# Reshaping a nanobody against a nuclear transport factor 2 family protein

A helical methionine, contacted by all three binding loops of the starting nanobody, marks this site on a nuclear transport factor 2 family protein. Around it lie hydrophobic helix surfaces, polar side chains and a neighbouring strand.

Target sequence: MEAQQLVHKIATTEETKSYLMLVLDAFQNMDYHKLNDLLDEEAYYEDMKKTAFIYKQMQIFKELRKKEDTYLNLSTNICTGCLCNDPQPVFVFTGNNSGLKYAIIIEFTEGEITDIYRCSEQSDWLDGMMPF

Starting nanobody: QVQLQESGGGLVQAGGSLRLTCALSERSLSIYQMGWFRQPPGKEREFVASLLWLSGTTHYTDSVKGRFTISRDNAENTLYLQMNSLKTEDTAVYYCAAKDLFAGFGGDEYVYWGQGTQVTVSS

Backbone model:
């Protein structure tokens, strides 16, 4: 099953598709302010409150910008880490200068994003994100 | 399916200007990026400029920065390339292209392409 067919499975309405496109655009621009505006204030992502999740995105974007990335190229792939589950789409953001990959999985329930988390299998290691 | 049609090419003197237009055959809610490419005589197709569809964020190859401007008009479903201060090195067939989240087979590839329009800059 191709990645584009999987994306159709998680974004089934025109409203949900439009919302997904806005979130992906914010990642492409490394725009954590836009992400903050788009995401639910009371929601949790990667088991953290939105404010902590946004701060993490800010740090990731900062490290990519240190590598002289000015935007992220978007592609899709298939998650192989969901062993007993149906394949899930992975949104892969590639730095336009560095070529470094930051890959995420976005989960939807009833038209709302219920999680956004890093796909470690398809993401590169960002040196600035080491514990320090 | 979205079809792309370029127009506005032609013969122009160095230092002159041209405006290329790319008409999209229908509105697509899943096009997330569009771009202009060019193929100079005897050379491979090369990137010129791109535009993120929702935010309007633009990027340009170094050789056209400050001279070319990519833009869009949502109401007319069109993409533009304004080319100013043209040089003989800008002579090429120019193509518009689009990335669509739900079409193609994934990856960072443009899936819709126009037929191209010739731009010739004489000295």
């Amino acid at each position: 099953m191709e990645a584009q067919q999987l994306v159709h499975k998680i974004a089934t309405t025109e409203e949900t598709k439009s919302y997904l496109m806005l979130v992906l655009d914010a990642f492409q621009n490394m725009d954590y302010h836009k992400l903050n505006d788009l995401l639910d204030e009371e929601a949790y992502y990667e088991d953290m409150k939105k404010t902590a999740f946004i701060y993490k995105q800010m740090q990731i974007f900062k490290e990519l910008r240190k590598k002289e990335d000015t935007y992220l190229n978007l592609s899709t792939n298939i998650c192989t880490g969901c062993l007993c589950n149906d394949p899930q789409p992975v949104f892969v953001f590639t730095g336009n200068n560095s070529g470094l990959k930051y890959a995420i999985i976005i989960e939807f329930t009833e038209g709302e994003i219920t999680d956004i988390y890093r796909c470690s299998e398809q993401s590169d290691w960002l040196d600035g994100m080491m514990p320090f | 399916q979205v079809q792309l049609q370029e127009s506005g090419g032609g013969l122009v003197q160095a230092g002159g200007s041209l405006r290329l237009t790319c008409a999209l055959s229908e509105r697509s809610l899943s096009i997330y990026q569009m771009g202009w490419f060019r193929q100079p005589p005897g050379k491979e197709r090369e990137f010129v400029a791109s535009l993120l569809w929702l935010s309007g964020t633009t990027h340009y190859t170094d050789s056209v920065k400050g001279r070319f401007t990519i833009s869009r008009d949502n109401a007319e479903n069109t993409l533009y390339l304004q080319m100013n201060s043209l040089k003989t090195e800008d002579t090429a067939v120019y193509y518009c292209a689009a990335k669509d989240l739900f079409a193609g087979f994934g990856g960072d590839e443009y899936v819709y392409w126009g037929q191209g329009t010739q731009v010739t800059v004489s000295s």

All structures and binding changes here are computed, and none is measured at the bench. Numbering runs sequentially along each chain rather than by an antibody scheme.

Initially, the binder's Tyr32 (CDR1), Leu54 (CDR2) and Leu101 (CDR3) converge on target Met21. Each trial makes one or more swaps in the baseline, the best nanobody so far.

## Trial 1: Gly107Asn

Asparagine replaces Gly107, a CDR3 residue that grazes target Ser75 and Thr76. Predicted affinity is essentially unchanged, and the baseline stands. Asn107 finds no lasting partner, so its amide apparently adds nothing.

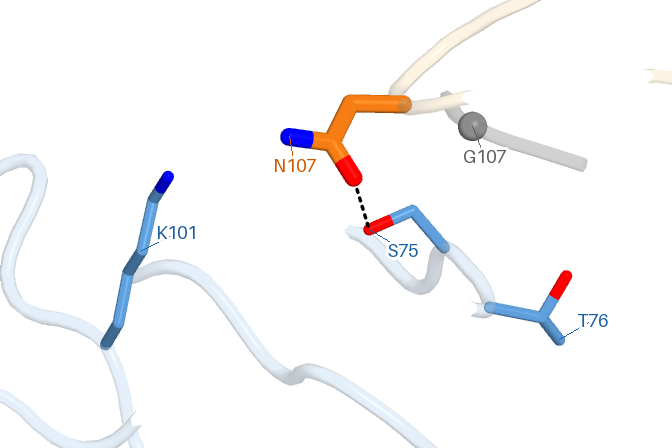
Gly107Asn near target Ser75 and Thr76, with the old residue gray, the new orange and the target's residues blue. The close-ups each come from a single predicted structure, whose polar contacts are dashed; the description keeps to bonds found in a majority of the models.

## Trial 2: Tyr32Thr, Lys99Thr, Gly104His, Gly106Gln

Tyr32 rests against target Met21 and Leu74 and hydrogen-bonds to the latter's backbone. In CDR3, Lys99, Gly104 and Gly106 skim target Asn73, Gln4 and Thr76, respectively. With all four swapped, predicted binding is far weaker, and the set is dropped. No reliable pose emerges. Losing the aromatic ring may matter, but no swap is isolated.

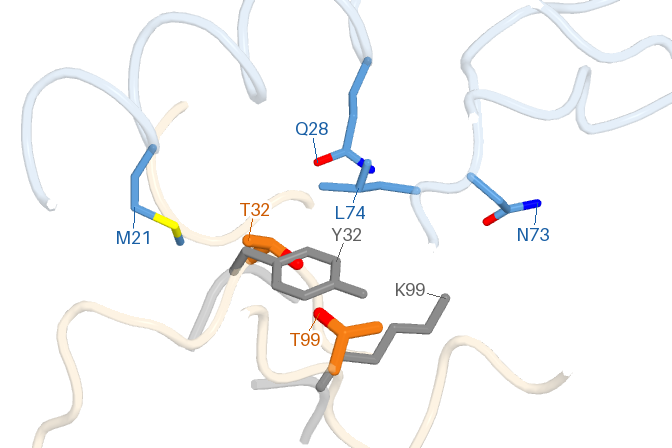
Tyr32Thr and Lys99Thr with target Met21, Gln28, Asn73 and Leu74.

## Trial 3: Ile31Arg

Ile31 in CDR1, only lightly touching target Met21, becomes arginine. Predicted affinity falls steeply, so isoleucine stays. The nanobody cannot be placed confidently, and that faint original contact does not explain the loss.

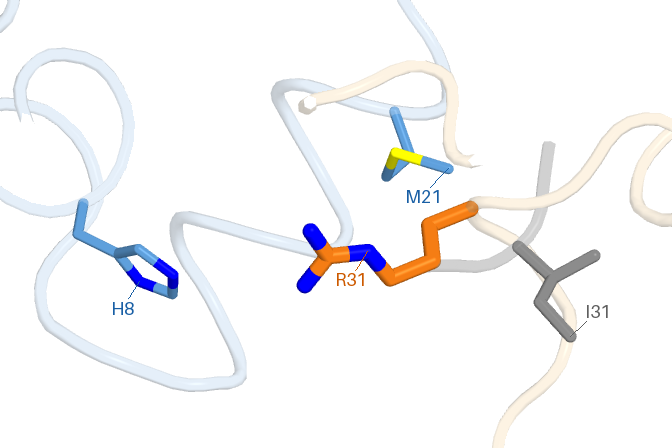
Ile31Arg overlaid on the baseline pose, with target His8 and Met21.

## Trial 4: Gly106Ser

Serine replaces Gly106, which brushes Thr76 on the target strand. Predicted binding is stronger, and this becomes the baseline. The backbone of Ser106 hydrogen-bonds with Thr76, including to its backbone, while binder Asp108 settles against target Ser75. Serine is less flexible than glycine and may steady the loop alongside the strand.

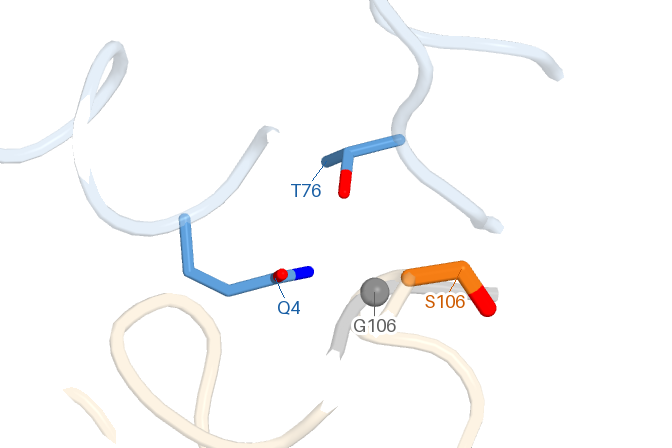
Gly106Ser with target Gln4 and Thr76.

## Trial 5: Ser55Arg

Ser55 in CDR2, hydrogen-bonded to target Asp25 and Asn29, becomes arginine. The swap is predicted to be severely damaging and is discarded. There is no dependable pose. Although arginine could pair with aspartate, it is probably too long for a spot that suits a short hydroxyl.

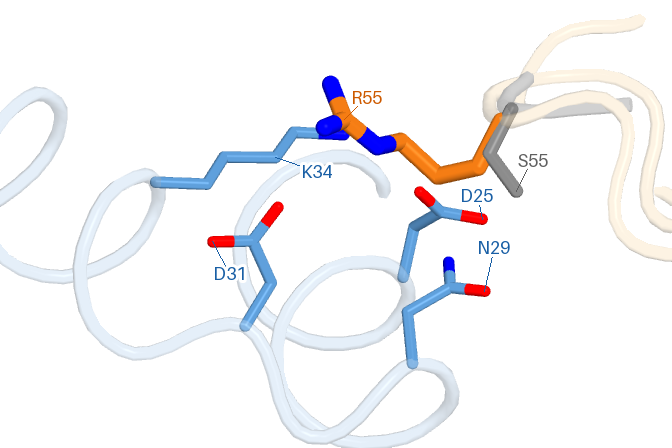
Ser55Arg overlaid on the baseline pose, with target Asp25, Asn29, Asp31 and Lys34.

## Trial 6: Ser30Gly, Thr57Pro, Phe102Trp, Gly107His

Thr57 hydrogen-bonds to target Asn29, and Phe102 in CDR3 lies against target Val7, His8 and Lys17. Ser30 grazes target Met21, and Gly107 skims target Gln4, Leu74 and Thr76. Predicted affinity decreases sharply when all four change, so the baseline holds. The pose is uncertain. Proline removes a hydroxyl and tryptophan adds bulk, and either could contribute.

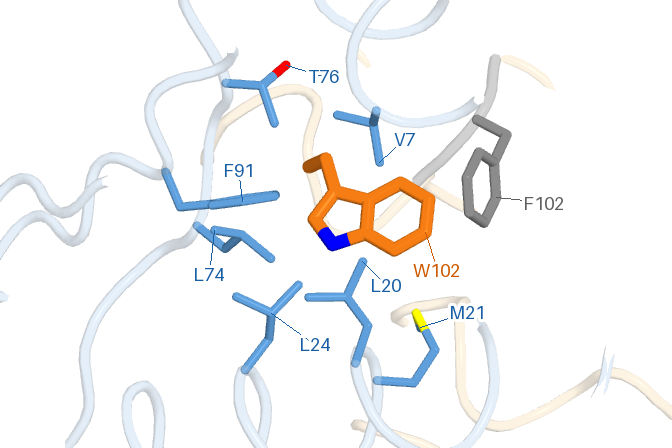
Phe102Trp overlaid on the baseline pose, with target residues including Val7, Leu20 and Met21.

## Trial 7: Ser30Asn, Phe102Leu, Ser106Leu, Gly107Ser

These swaps alter the peripheral Ser30 and Gly107, the Phe102 ring on the target helices, and Ser106, partner of target Thr76. Predicted binding is much weaker, and none is kept. Without a credible pose, the lost ring and a bulkier residue 106 are only suspects.

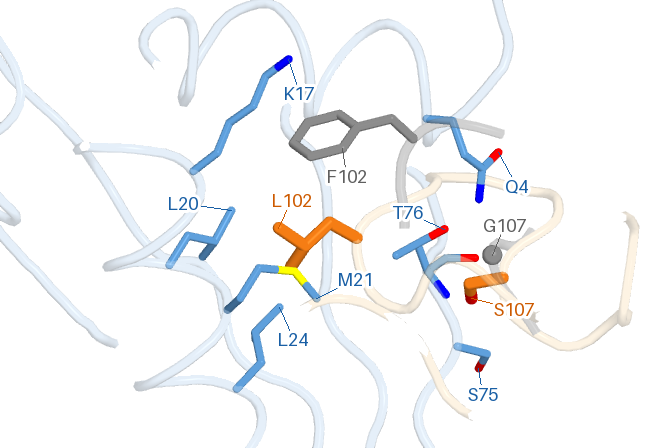
Phe102Leu and Gly107Ser overlaid on the baseline pose, with target residues including Lys17, Met21 and Thr76.

## Trial 8: Ser30Leu, Tyr32Ile, Ser106Val, Asp108Asn

Before these swaps, Ser30 brushes target Met21, Tyr32 contacts target Met21, Gln28 and Leu74, and Ser106 and Asp108 hold the target strand. Predicted affinity falls a long way, leaving the baseline in place.

Leu30 now leans on Met21, but Ile32 retains only its packing against Leu74, and Val106 and Asn108 make no steady contact. Binder Leu101 leaves Met21, while Phe102 trades target His8 and Lys17 for Gln4. The pattern suggests that CDR3 is partly unseated.

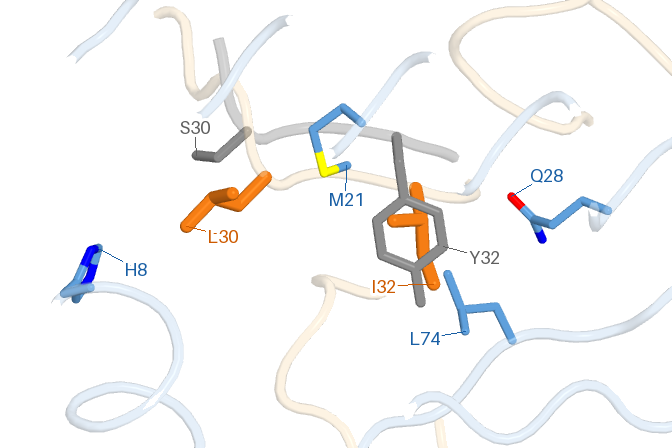
Tyr32Ile and Ser30Leu with target His8, Met21, Gln28 and Leu74.

## Trial 9: Leu52Phe

Leu52 in CDR2, resting on target Gln28, becomes phenylalanine. The swap is predicted to be tolerated, with no clear gain, and is not adopted. The ring reaches target Asn29 and Tyr71 as well as Gln28, so wider contact alone need not improve a design.

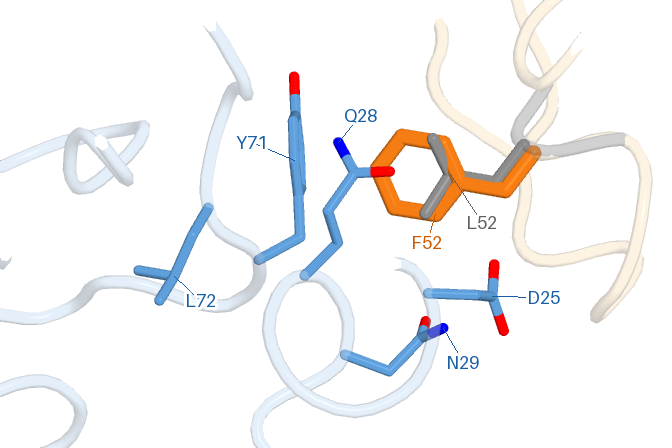
Leu52Phe with target residues including Gln28, Asn29 and Tyr71.

## Trial 10: Leu29Ser, Tyr32Phe, Leu52Phe, Phe105Ser

Binder Leu29, Leu52 and Phe105 lie against target Glu14, Gln28 and Glu2, respectively, while Tyr32 spans target Met21, Gln28 and Leu74. With the four swaps, predicted affinity rises, and all enter the baseline.

Ser29 hydrogen-bonds to target Glu14 and Lys17, plausibly suiting those charged groups better than leucine does. Phe32 keeps Gln28 and Leu74 without the hydrogen bond, Phe52 repeats its wider contacts, and Ser105 merely grazes target Gln4. The credit belongs to the combination.

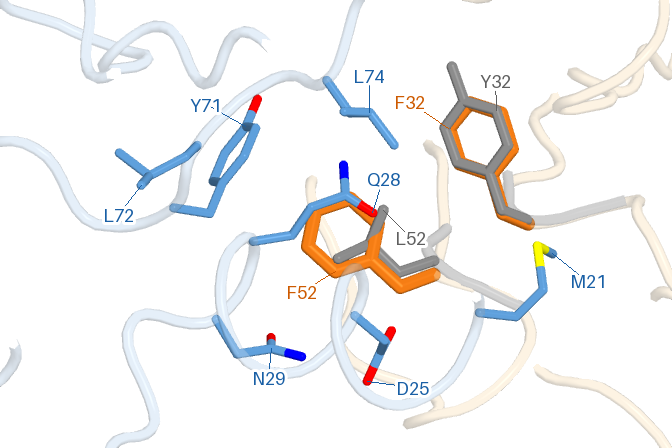
Leu52Phe and Tyr32Phe with target residues including Gln28, Asn29, Tyr71 and Leu74.

## Trial 11: Ser29Phe, Phe32Tyr, Gly104Asn, Ser106Gly

Ser29 bonds to target Glu14 and Lys17, and Ser106 to target Thr76. Phe32 contacts target Gln28 and Leu74, and Gly104 skims target Gln4. After the swaps, predicted affinity decreases, and the baseline is retained.

Phe29 substitutes packing for hydrogen bonds, Tyr32 regains target Met21, and Asn104 brushes Thr76. Gly106 keeps only the bond between backbones, and binder Leu101 loses target Val7. The thinner hydrogen bonding may explain the decline.

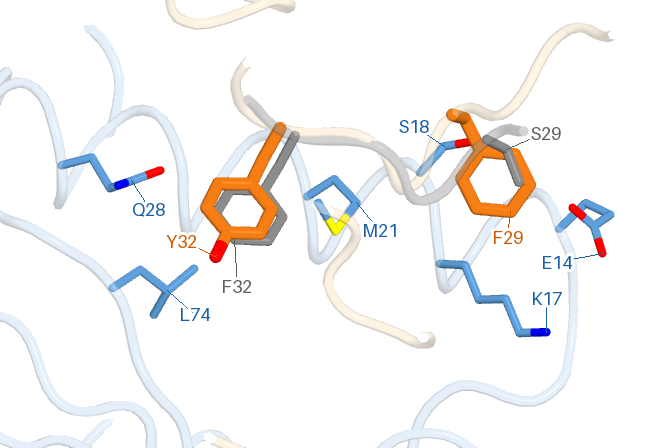
Phe32Tyr and Ser29Phe with target residues including Glu14, Lys17, Met21 and Leu74.

## Trial 12: Phe52Gly

Glycine replaces the Phe52 ring that covers target Gln28, Asn29 and Tyr71. Predicted binding is weaker, so phenylalanine remains. Gly52 has no stable contact. Binder Phe32 gains target Met21, Leu24 and Asp25, but binder Ser29, Leu54 and Ser55 lose target Lys17, Asp25 and Asn29, respectively. Hydrophobic bulk here, whether leucine or phenylalanine, probably helps seat CDR2.

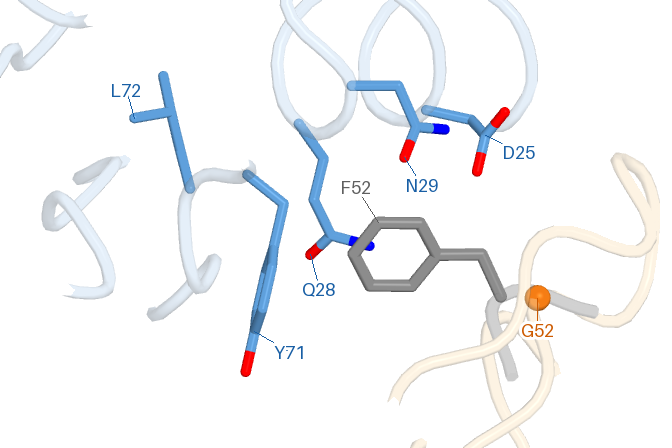
Phe52Gly with target residues including Gln28, Asn29 and Tyr71.

## Trial 13: Ser29Lys, Ser30Ile, Phe52His, Phe102Ile

This set replaces Ser29, bonded to target Glu14 and Lys17, its lightly engaged neighbour Ser30, and the rings of Phe52 and Phe102, by target Gln28 and Val7. It is predicted to be highly damaging and is set aside. No trustworthy pose results, so blame cannot be divided among the swaps.

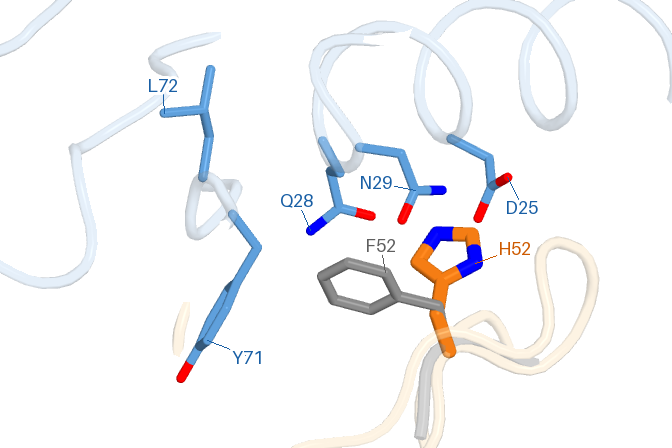
Phe52His overlaid on the baseline pose, with target residues including Gln28, Asn29 and Tyr71.

## Trial 14: Leu101Val

Leu101 in CDR3, nestled against target Val7 and Leu24, is shortened to valine. Predicted affinity falls sharply, and leucine is kept. Val101 touches target Met21 and Leu24 but misses Val7. Binder Phe32 also picks up Met21, while Ser29 loses its bond to target Lys17. This hydrophobic patch seems to require leucine's reach and shape.

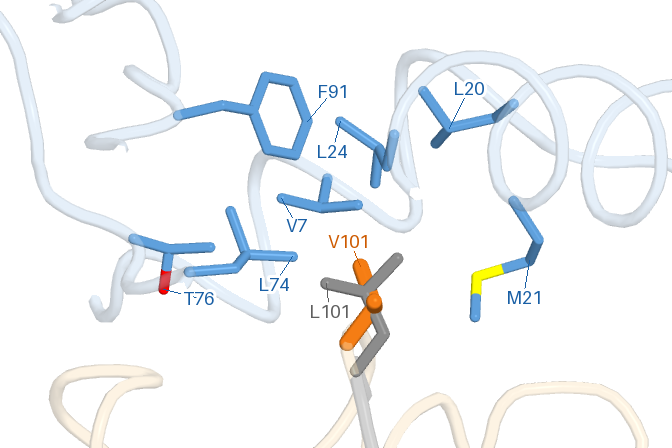
Leu101Val with target residues including Val7, Met21, Leu24 and Phe91.

## Trial 15: Ser55Arg

Arginine replaces Ser55 on the current baseline, where serine still bonds to target Asp25 and Asn29. Predicted binding is again far weaker, and serine stays. No convincing pose appears, consistent with a local shortage of room.

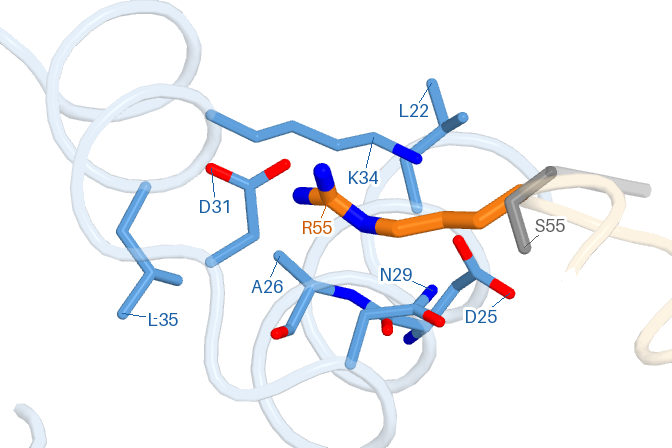
Ser55Arg overlaid on the baseline pose, with target residues including Leu22, Asp25 and Asn29.

## Trial 16: Phe32Tyr, Phe52Asn, Ser55Tyr, Asp108Asn

Phe32 and Phe52 share target Gln28, Ser55 bonds to target Asp25 and Asn29, and Asp108 meets target Ser75. With all four replaced, predicted affinity decreases greatly, and the baseline is unchanged. The pose is unresolved, though earlier single swaps make lost packing at 52 and crowding at 55 plausible causes.

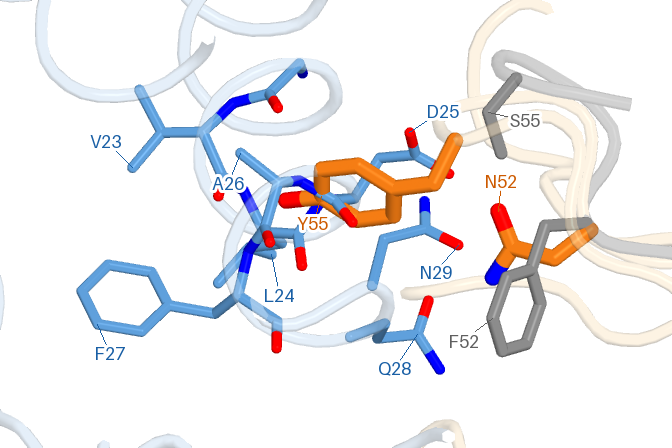
Ser55Tyr and Phe52Asn overlaid on the baseline pose, with target Leu22 through Asn29.

## The resulting design: Leu29Ser, Tyr32Phe, Leu52Phe, Phe105Ser, Gly106Ser

The best design comes from trial 10 and carries Gly106Ser from trial 4. Its predicted binding is stronger than the starting nanobody's, and its interface is modelled with moderate confidence.

Final nanobody: QVQLQESGGGLVQAGGSLRLTCALSERSSSIFQMGWFRQPPGKEREFVASLFWLSGTTHYTDSVKGRFTISRDNAENTLYLQMNSLKTEDTAVYYCAAKDLFAGSSGDEYVYWGQGTQVTVSS

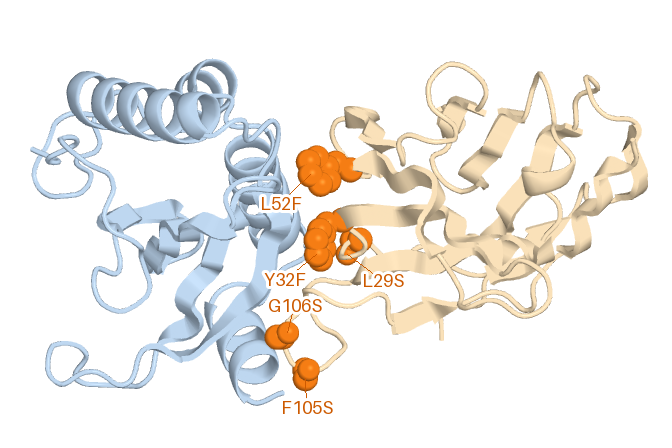
The final complex, with the target pale blue, the binder pale orange and side chains that differ from the start as orange spheres.

## What this target wants

The predictions favor hydrophobic anchors bordered by small polar residues. Binder Leu101 reaches target Val7 and Leu24, Leu54 covers target Met21, and leucine or phenylalanine at 52 rests on target Gln28. An aromatic ring at binder position 32 and phenylalanine at 102 also appear preferred, though these are only tested in combinations.

Around the anchors, the predictions favor serine: at 55 for target Asp25 and Asn29, at 106 for backbone pairing with target Thr76, and, less certainly, at 29 for target Glu14 and Lys17. They argue against large side chains at 55, arginine at 31, glycine at 52 and even the modest shortening of Leu101 to valine.